# Shaping a minibinder against an Lrp/AsnC family regulator

The target was an Lrp/AsnC family transcriptional regulator from the TACK group, possibly a single domain of it, and the starting design was a 68-residue minibinder.

Target sequence: MLVILNIYTHPGELDDVVERLMELDEVVDLYEVTGDYDIVAMIEVDSIEEFRSKILRKLMGLKGVRGTNSFVVLHAHKRGGRILEE

Starting design: MEEFKSAEEFMRAMVAELIKLGAEEGDVSPEELQAIAEAAENASVEELTRLESELFNLVMERVRERNS

Co-folded model of the target and the binder:
């Protein structure tokens, strides 16, 4: 299961939140972005329960996180420059 | 591995997991959680997305207040 996690950070907290997310093996891509969010992470887990327990619970403990939004990837067509065919 | 067929299916599952998180981490009352669960029953995907964000922020704020 691939989840796109969008994160808002409090002013001055971006680098700490990034560093803490880099510690998580489930974070397969991690970006600082322009626009309405500060961070976008690609999360790979086996279930929504695993996402809650390993990712969301961790985020709740990070005081630099102001809020989050999650999108599930329904179908991945291309990743890492490779076309994914089913 | 768990897969979802639609955005609605995912968002309903996510709200359910966040209700569990609010109950497990404490400080979100059963009445507050029930109100969210009732709001989710007839919610559109857009409303579910908002409920997901609001519930996560609620739980996060309660956990942080407890730890401060």
């Amino acid at each position: 299961m691939l989840v796109i996690l969008n994160i808002y950070t409090h002013p001055g907290e971006l680098d700490d939140v990034v560093e803490r997310l880099m510690e998580l093996d489930e974070v397969v891509d991690l970006y600082e972005v322009t626009g309405d969010y500060d961070i976008v992470a690609m999360i790979e887990v086996d279930s929504i329960e695993e996402f809650r327990s390993k990712i969301l619970r961790k985020l709740m403990g990070l005081k630099g996180v102001r809020g989050t939004n999650s999108f599930v990837v329904l179908h991945a067509h291309k990743r890492g420059g490779r076309i994914l065919e089913e | 591995m768990e897969e979802f067929k639609s955005a609605e299916e995912f968002m309903r599952a996510m709200v359910a997991e966040l209700i569990k998180l609010g109950a497990e981490e404490g400080d979100v009352s059963p009445e507050e959680l029930q109100a969210i669960a009732e709001a989710a029953e007839n919610a559109s995907v857009e409303e579910l997305t908002r409920l997901e964000s609001e519930l996560f922020n609620l739980v996060m704020e309660r956990v942080r207040e407890r730890n401060s």

Binding was never measured; every structure and outcome here was computed.

The binder's opening loop lay along target D46, S47 and I48. In helix 1, binder F10 and M14 met target I48, while binder E17, E24 and E25 formed salt bridges in the patch containing target R52 and R57. Helix 3 gathered around target M60. Each mutant was made from, and compared with, the best design so far, called the template.

## 1. Position 4

Changing F to M at position 4 was predicted to destabilize the complex. In the opening loop, the phenylalanine had rested against target M1 and I48, whereas methionine found no lasting partner. Binder E2 also lost its hydrogen bonds to the target backbone at D46 and I48, suggesting that the rigid ring helped hold the loop in place.

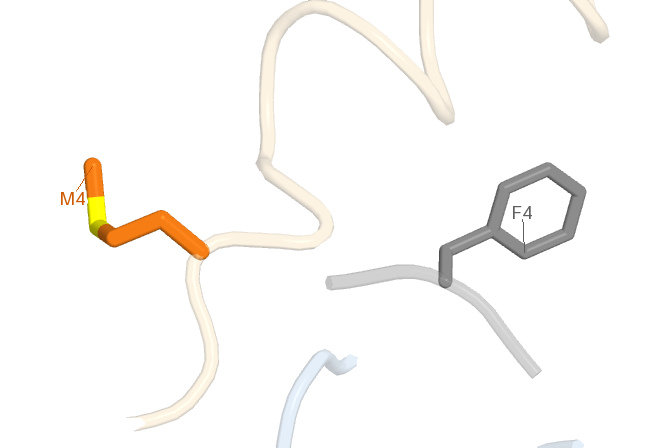
F to M at position 4, with the old binder laid onto the new pose; old side chains are gray, new ones orange and target residues blue, though none is near enough to appear here. Only one of the repeated predictions is pictured each time, with dashes for its possible hydrogen bonds; a bond that most other predictions lack is treated as absent in the text.

## 2. Positions 2 and 56

A mutant with E to D at position 2 and F to Y at position 56 scored below the template. The shorter aspartate kept the loop's hydrogen bonds but no longer packed against target I48. On helix 3, tyrosine retained target L56, M60 and T68, although its hydroxyl may have suited that largely nonpolar patch poorly. Either mutation could have been responsible.

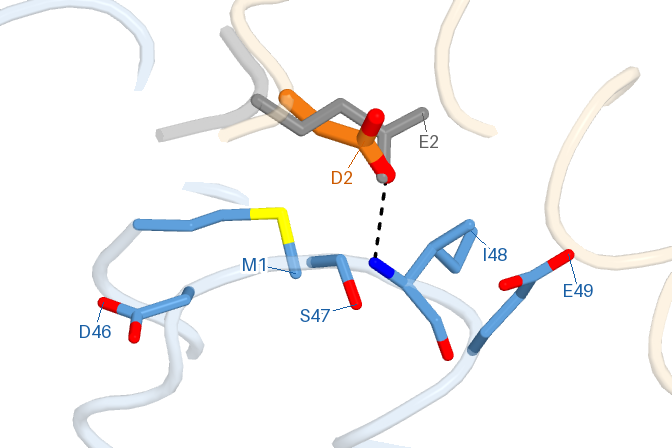
E to D at position 2, beside target D46, S47 and I48.

## 3. Position 63

With V to Y at position 63, the design was predicted to bind better and became the template. Valine, near the end of helix 3, had touched only target M60; tyrosine reached G61 as well. Glycine leaves its backbone exposed, which probably gave the broad ring a surface to lie on. Binder R64 also gained a hydrogen bond to the backbone of target L59.

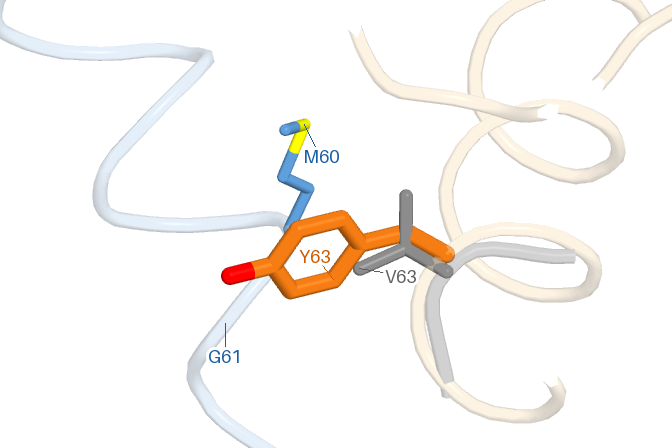
V to Y at position 63, with target M60 and G61.

## 4. Positions 2, 7 and 64

Together, E to Q at position 2, A to Q at position 7 and R to Q at position 64 were predicted to stabilize the complex, and all were kept. Binder Q2 preserved the loop contacts. On helix 1, alanine had only grazed target L74, but glutamine lay against target F71, as binder F10 now did too. Binder Q64 retained hydrogen bonds to the target backbone at M60 and L62, giving up those at L59 and V65. Fuller coverage of the target strand at F71 may have helped, but no mutation was tested alone.

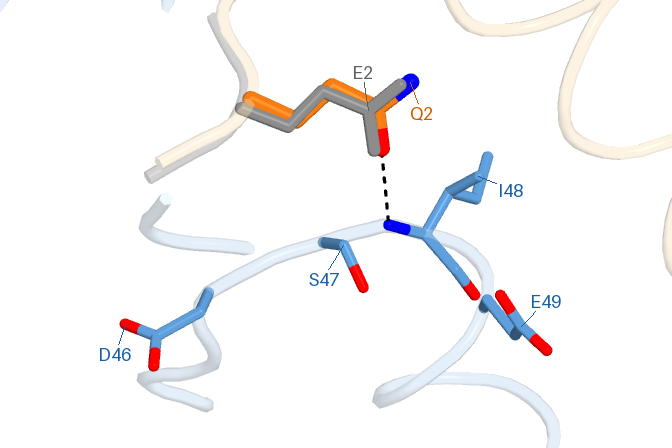
E to Q at position 2, near target D46 through E49.

## 5. Positions 17 and 25

The combination of E to W at position 17 and E to W at position 25 scored far below the template. These helix 1 glutamates had paired with target R52 and R57, respectively. The mutant could not be placed reliably, so its contacts were unknown. Lost charge pairing, added bulk or both were plausible causes.

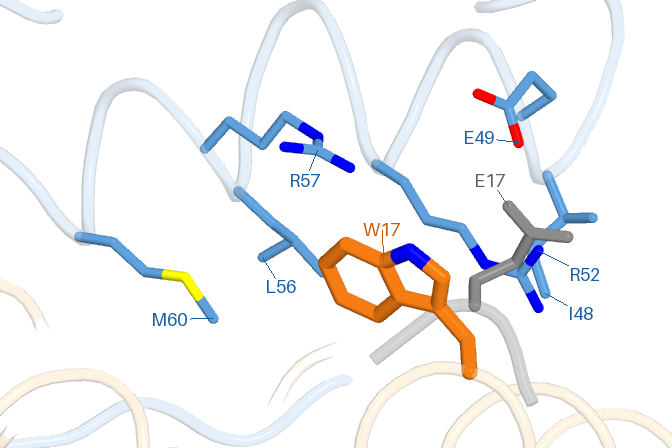
E to W at position 17, with target residues including I48, R52 and R57.

## 6. Positions 2 and 14

Pairing Q to E at position 2 with M to L at position 14 left predicted binding about the same, and the template stayed. Glutamate made the same loop contacts as glutamine, and leucine took over methionine's packing against target I48 and F51. Each pair is similar in size, which probably eased the exchange.

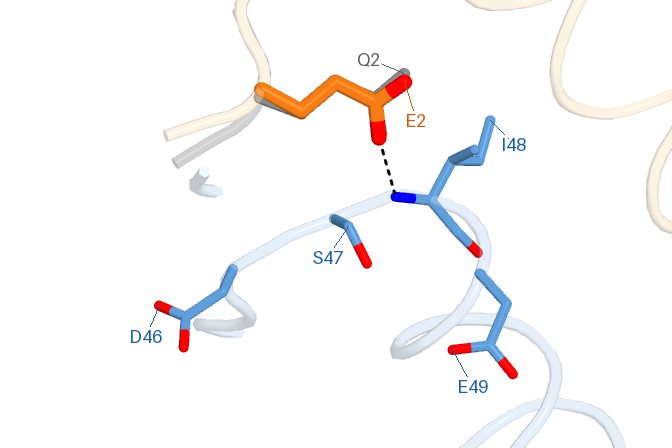
Q to E at position 2, alongside target D46, S47 and I48.

## 7. Positions 14 and 15

The mutant carrying M to L at position 14 and V to I at position 15 scored above the template and replaced it. Leucine again met target I48 and F51, while neither residue at position 15 held a target contact. Over on helix 3, binder E52 gained hydrogen bonds to target N69 and S70, though binder E24 lost its salt bridge to target R57. The helix 1 mutations may have adjusted the binder's internal packing, but their separate shares were unresolved.

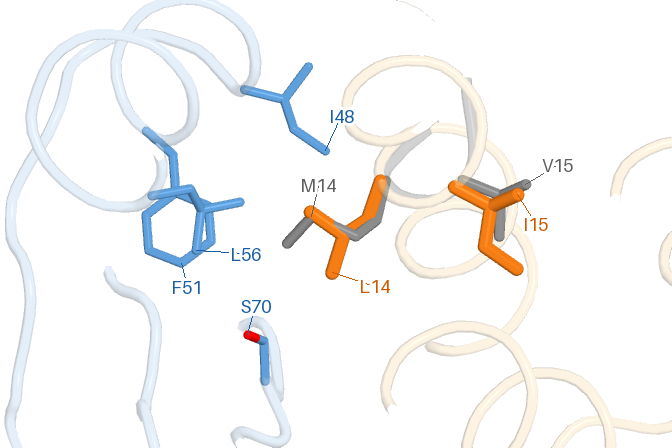
M to L at position 14 and V to I at position 15, with target I48, F51, L56 and S70.

## 8. Position 60

After M to K at position 60, the design was predicted to bind worse. The helix 3 methionine had nestled against target M60 and V65. Lysine kept the former contact but traded packing on V65 for a hydrogen bond to its backbone. That bond probably did not repay the cost of putting a charge among nonpolar groups.

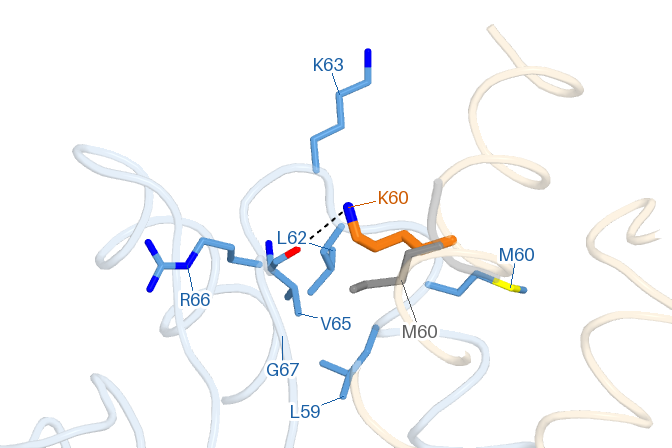
M to K at binder position 60, among target residues including M60, L62 and V65.

## 9. Position 1

The M to R mutation at position 1 scored about level with the template and was not kept. The binder's methionine had packed against target M1; arginine only brushed target M1 and D46, forming no salt bridge. Packing at this end of the chain apparently mattered little.

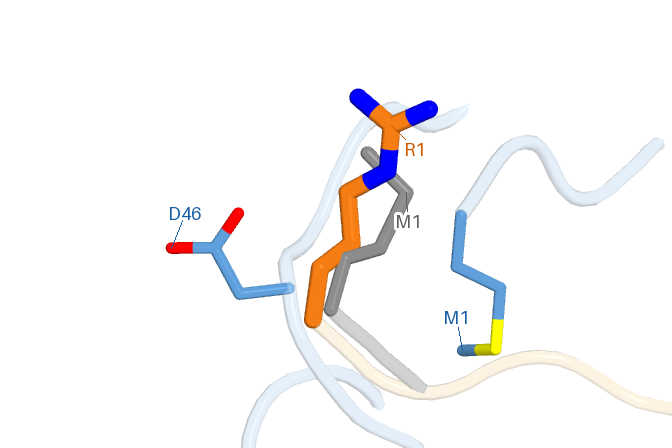
M to R at binder position 1, near target M1 and D46.

## 10. Positions 57, 63 and 64

Combining N to H at position 57, Y to I at position 63 and Q to Y at position 64 was predicted to destabilize the complex. Position 57 remained peripheral. Isoleucine touched target R57 in place of M60 and G61, while binder Y64 stayed against target K63 without glutamine's hydrogen bonds to the backbone. Either loss could have loosened the end of helix 3.

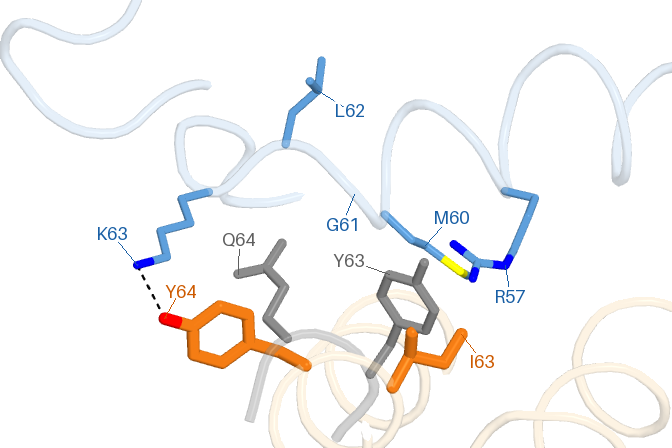
Q to Y at position 64 and Y to I at position 63, with target R57 and M60 through K63.

## 11. Positions 55, 63 and 67

With L to I at position 55, Y to V at position 63 and N to R at position 67, the mutant scored below the template. Position 55 had no lasting target contact before or after, and binder R67 merely skimmed target G61. Valine hardly reached target M60. Since this reversed the mutation in mutant 3, losing the ring was the likeliest explanation.

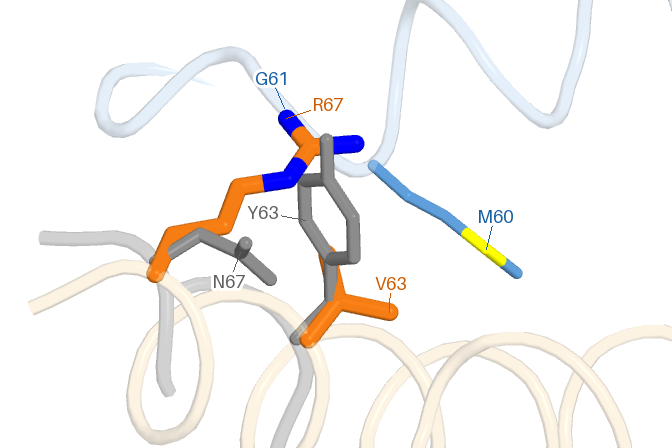
Y to V at position 63 and N to R at position 67, beside target M60 and G61.

## 12. Position 10

The mutant with F to Y at position 10 was predicted to bind about as well as the template, which was retained. The helix 1 ring still met target I48, S70, F71 and V72, but left V3. Tyrosine hydrogen-bonded to target S70, while binder E52 lost its bonds to target N69 and S70. The polar gain and losses may have cancelled.

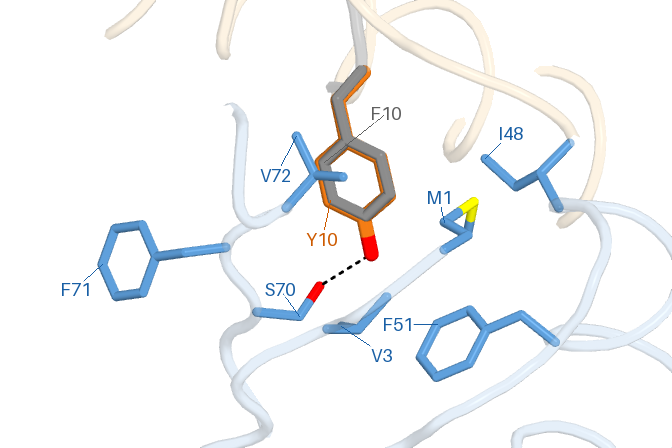
F to Y at position 10, with target residues including V3, I48 and S70.

## 13. Positions 11, 17 and 60

Making M to G at position 11, E to Q at position 17 and M to Y at position 60 left the predicted stability essentially unchanged, and none was adopted. Glycine gave up a marginal contact with target S70, and glutamine replaced the salt bridge to target R52 with a hydrogen bond. Tyrosine kept target M60 and V65, added L62 and bonded to the nearby backbone. Its gains may have offset losses elsewhere, including that of binder L14's contact with target I48.

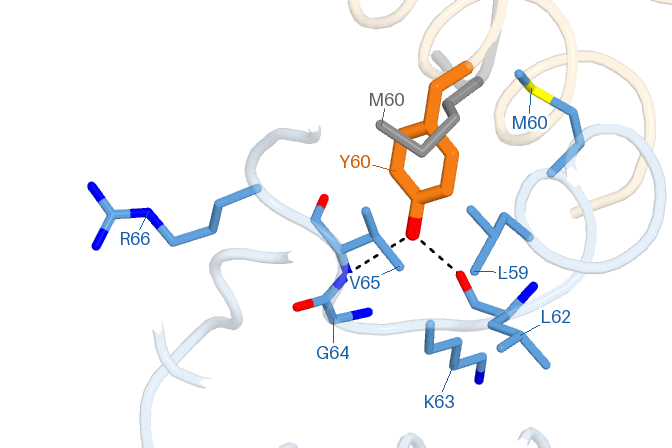
M to Y at binder position 60, against target L59 through R66.

## 14. Positions 14, 24 and 63

A mutant combining L to Y at position 14, E to I at position 24 and Y to H at position 63 was predicted to bind far worse. Tyrosine added contacts with target L56 and S70, including a hydrogen bond to the serine. However, isoleucine abandoned the salt bridge to target R52, and histidine reached target M60 but not G61. These losses, or crowding at position 14, could have outweighed the additions.

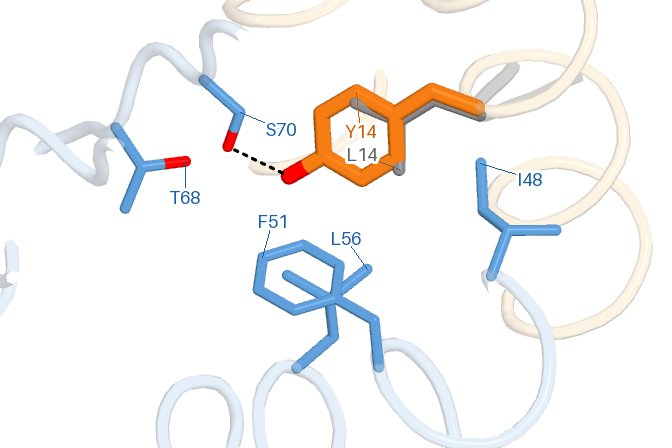
L to Y at position 14, amid target I48, F51, L56, T68 and S70.

## 15. Positions 5, 52 and 64

Taken together, K to D at position 5, E to Y at position 52 and Q to Y at position 64 scored below the template. Loop position 5 still only grazed target L74. Binder Y52 lay against target T68, forfeiting glutamate's hydrogen bonds to N69 and S70. Binder Y64 bonded to the target backbone at L62 and K63 instead of M60 and L62. The smaller polar side chains may have fitted better, though neither change was isolated.

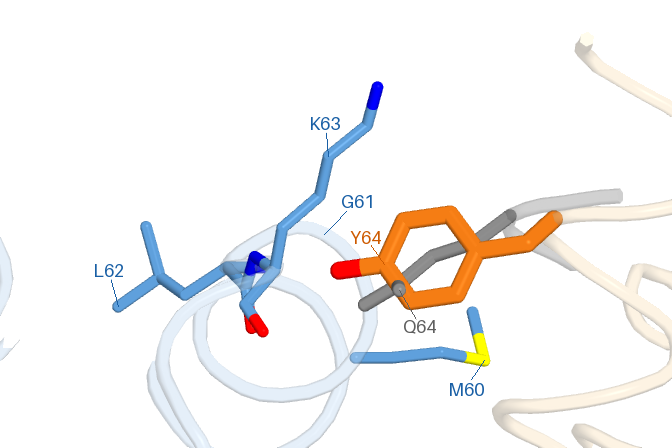
Q to Y at position 64, next to target M60 through K63.

## 16. Positions 5, 14 and 63

The set of K to M at position 5, L to A at position 14 and Y to F at position 63 was predicted to destabilize the complex severely. No dependable arrangement emerged, so new contacts could not explain the result. Alanine may have left a gap where leucine had met target I48 and F51, while phenylalanine removed the hydroxyl from the ring that had covered target M60 and G61.

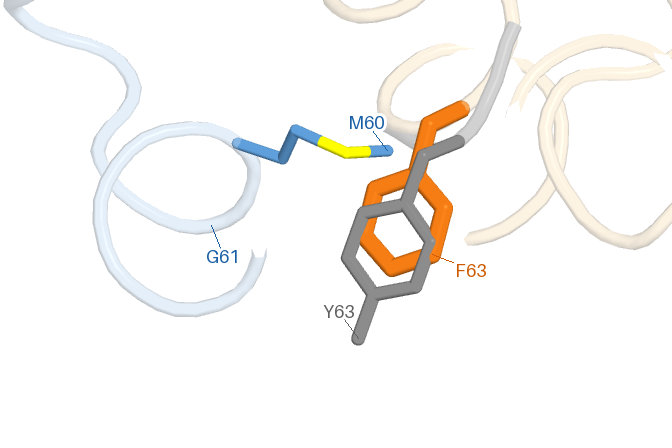
Y to F at position 63, with target M60 and G61.

## 17. Positions 1 and 17

With M to R at position 1 and E to Q at position 17, the mutant scored on a par with the template and did not replace it. Arginine again made only glancing contact. Glutamine kept glutamate's packing against target I48, E49 and R52 and hydrogen-bonded to R52, suggesting that a neutral polar partner could stand in for this salt bridge.

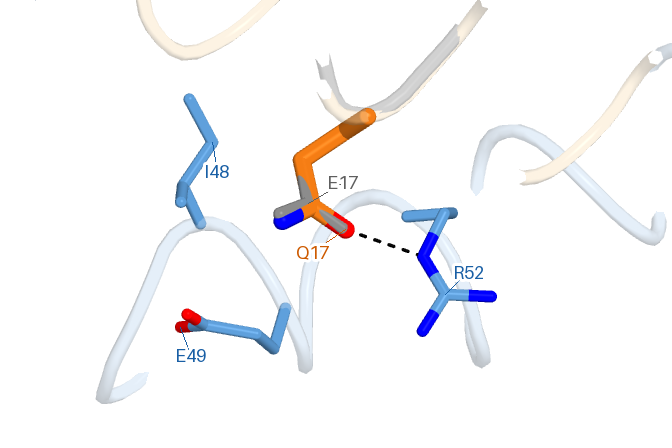
E to Q at position 17, facing target I48, E49 and R52.

## The final design and what the target favored

Mutant 7 was the best overall, scoring far above the start with a confidently predicted interface. It carried Y63 from mutant 3, Q2, Q7 and Q64 from mutant 4, and its own L14 and I15.

Final design: MQEFKSQEEFMRALIAELIKLGAEEGDVSPEELQAIAEAAENASVEELTRLESELFNLVMERYQERNS

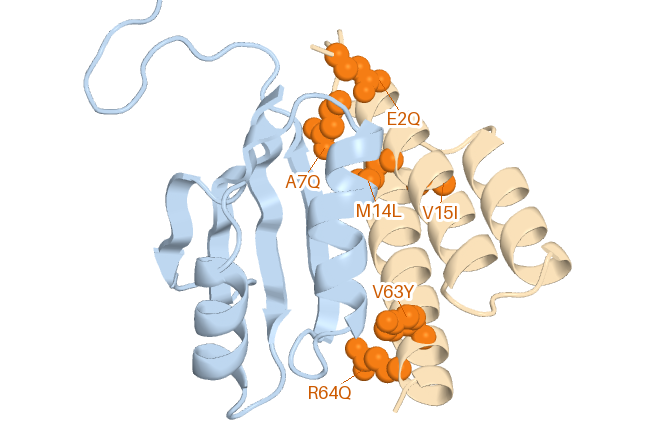
The final complex, with the target pale blue, the binder pale orange and side chains that differ from the start as orange spheres.

The predictions favored covering two nonpolar patches. Around target I48, that meant phenylalanine at binder position 4, an aromatic ring at 10 and leucine or methionine at 14. Around target M60, it meant binder L21 and F56, a large uncharged residue at 60 and tyrosine at 63, the one improvement traced to a single mutation.

Polar contacts framed these patches. The favored designs had glutamine or glutamate at binder positions 2 and 17, and glutamates at 24 and 25 facing target R52 and R57. Binder Q7 and E52 met the target strand from N69 to F71, and binder Q64 bonded to the target backbone.

The clearest things to avoid were methionine at binder position 4 and lysine at 60. Combined mutations also argued, with less certain blame, against bulky hydrophobic replacements for the interface glutamates, alanine or tyrosine at 14, tyrosine at 64, and giving up the tyrosine at 63.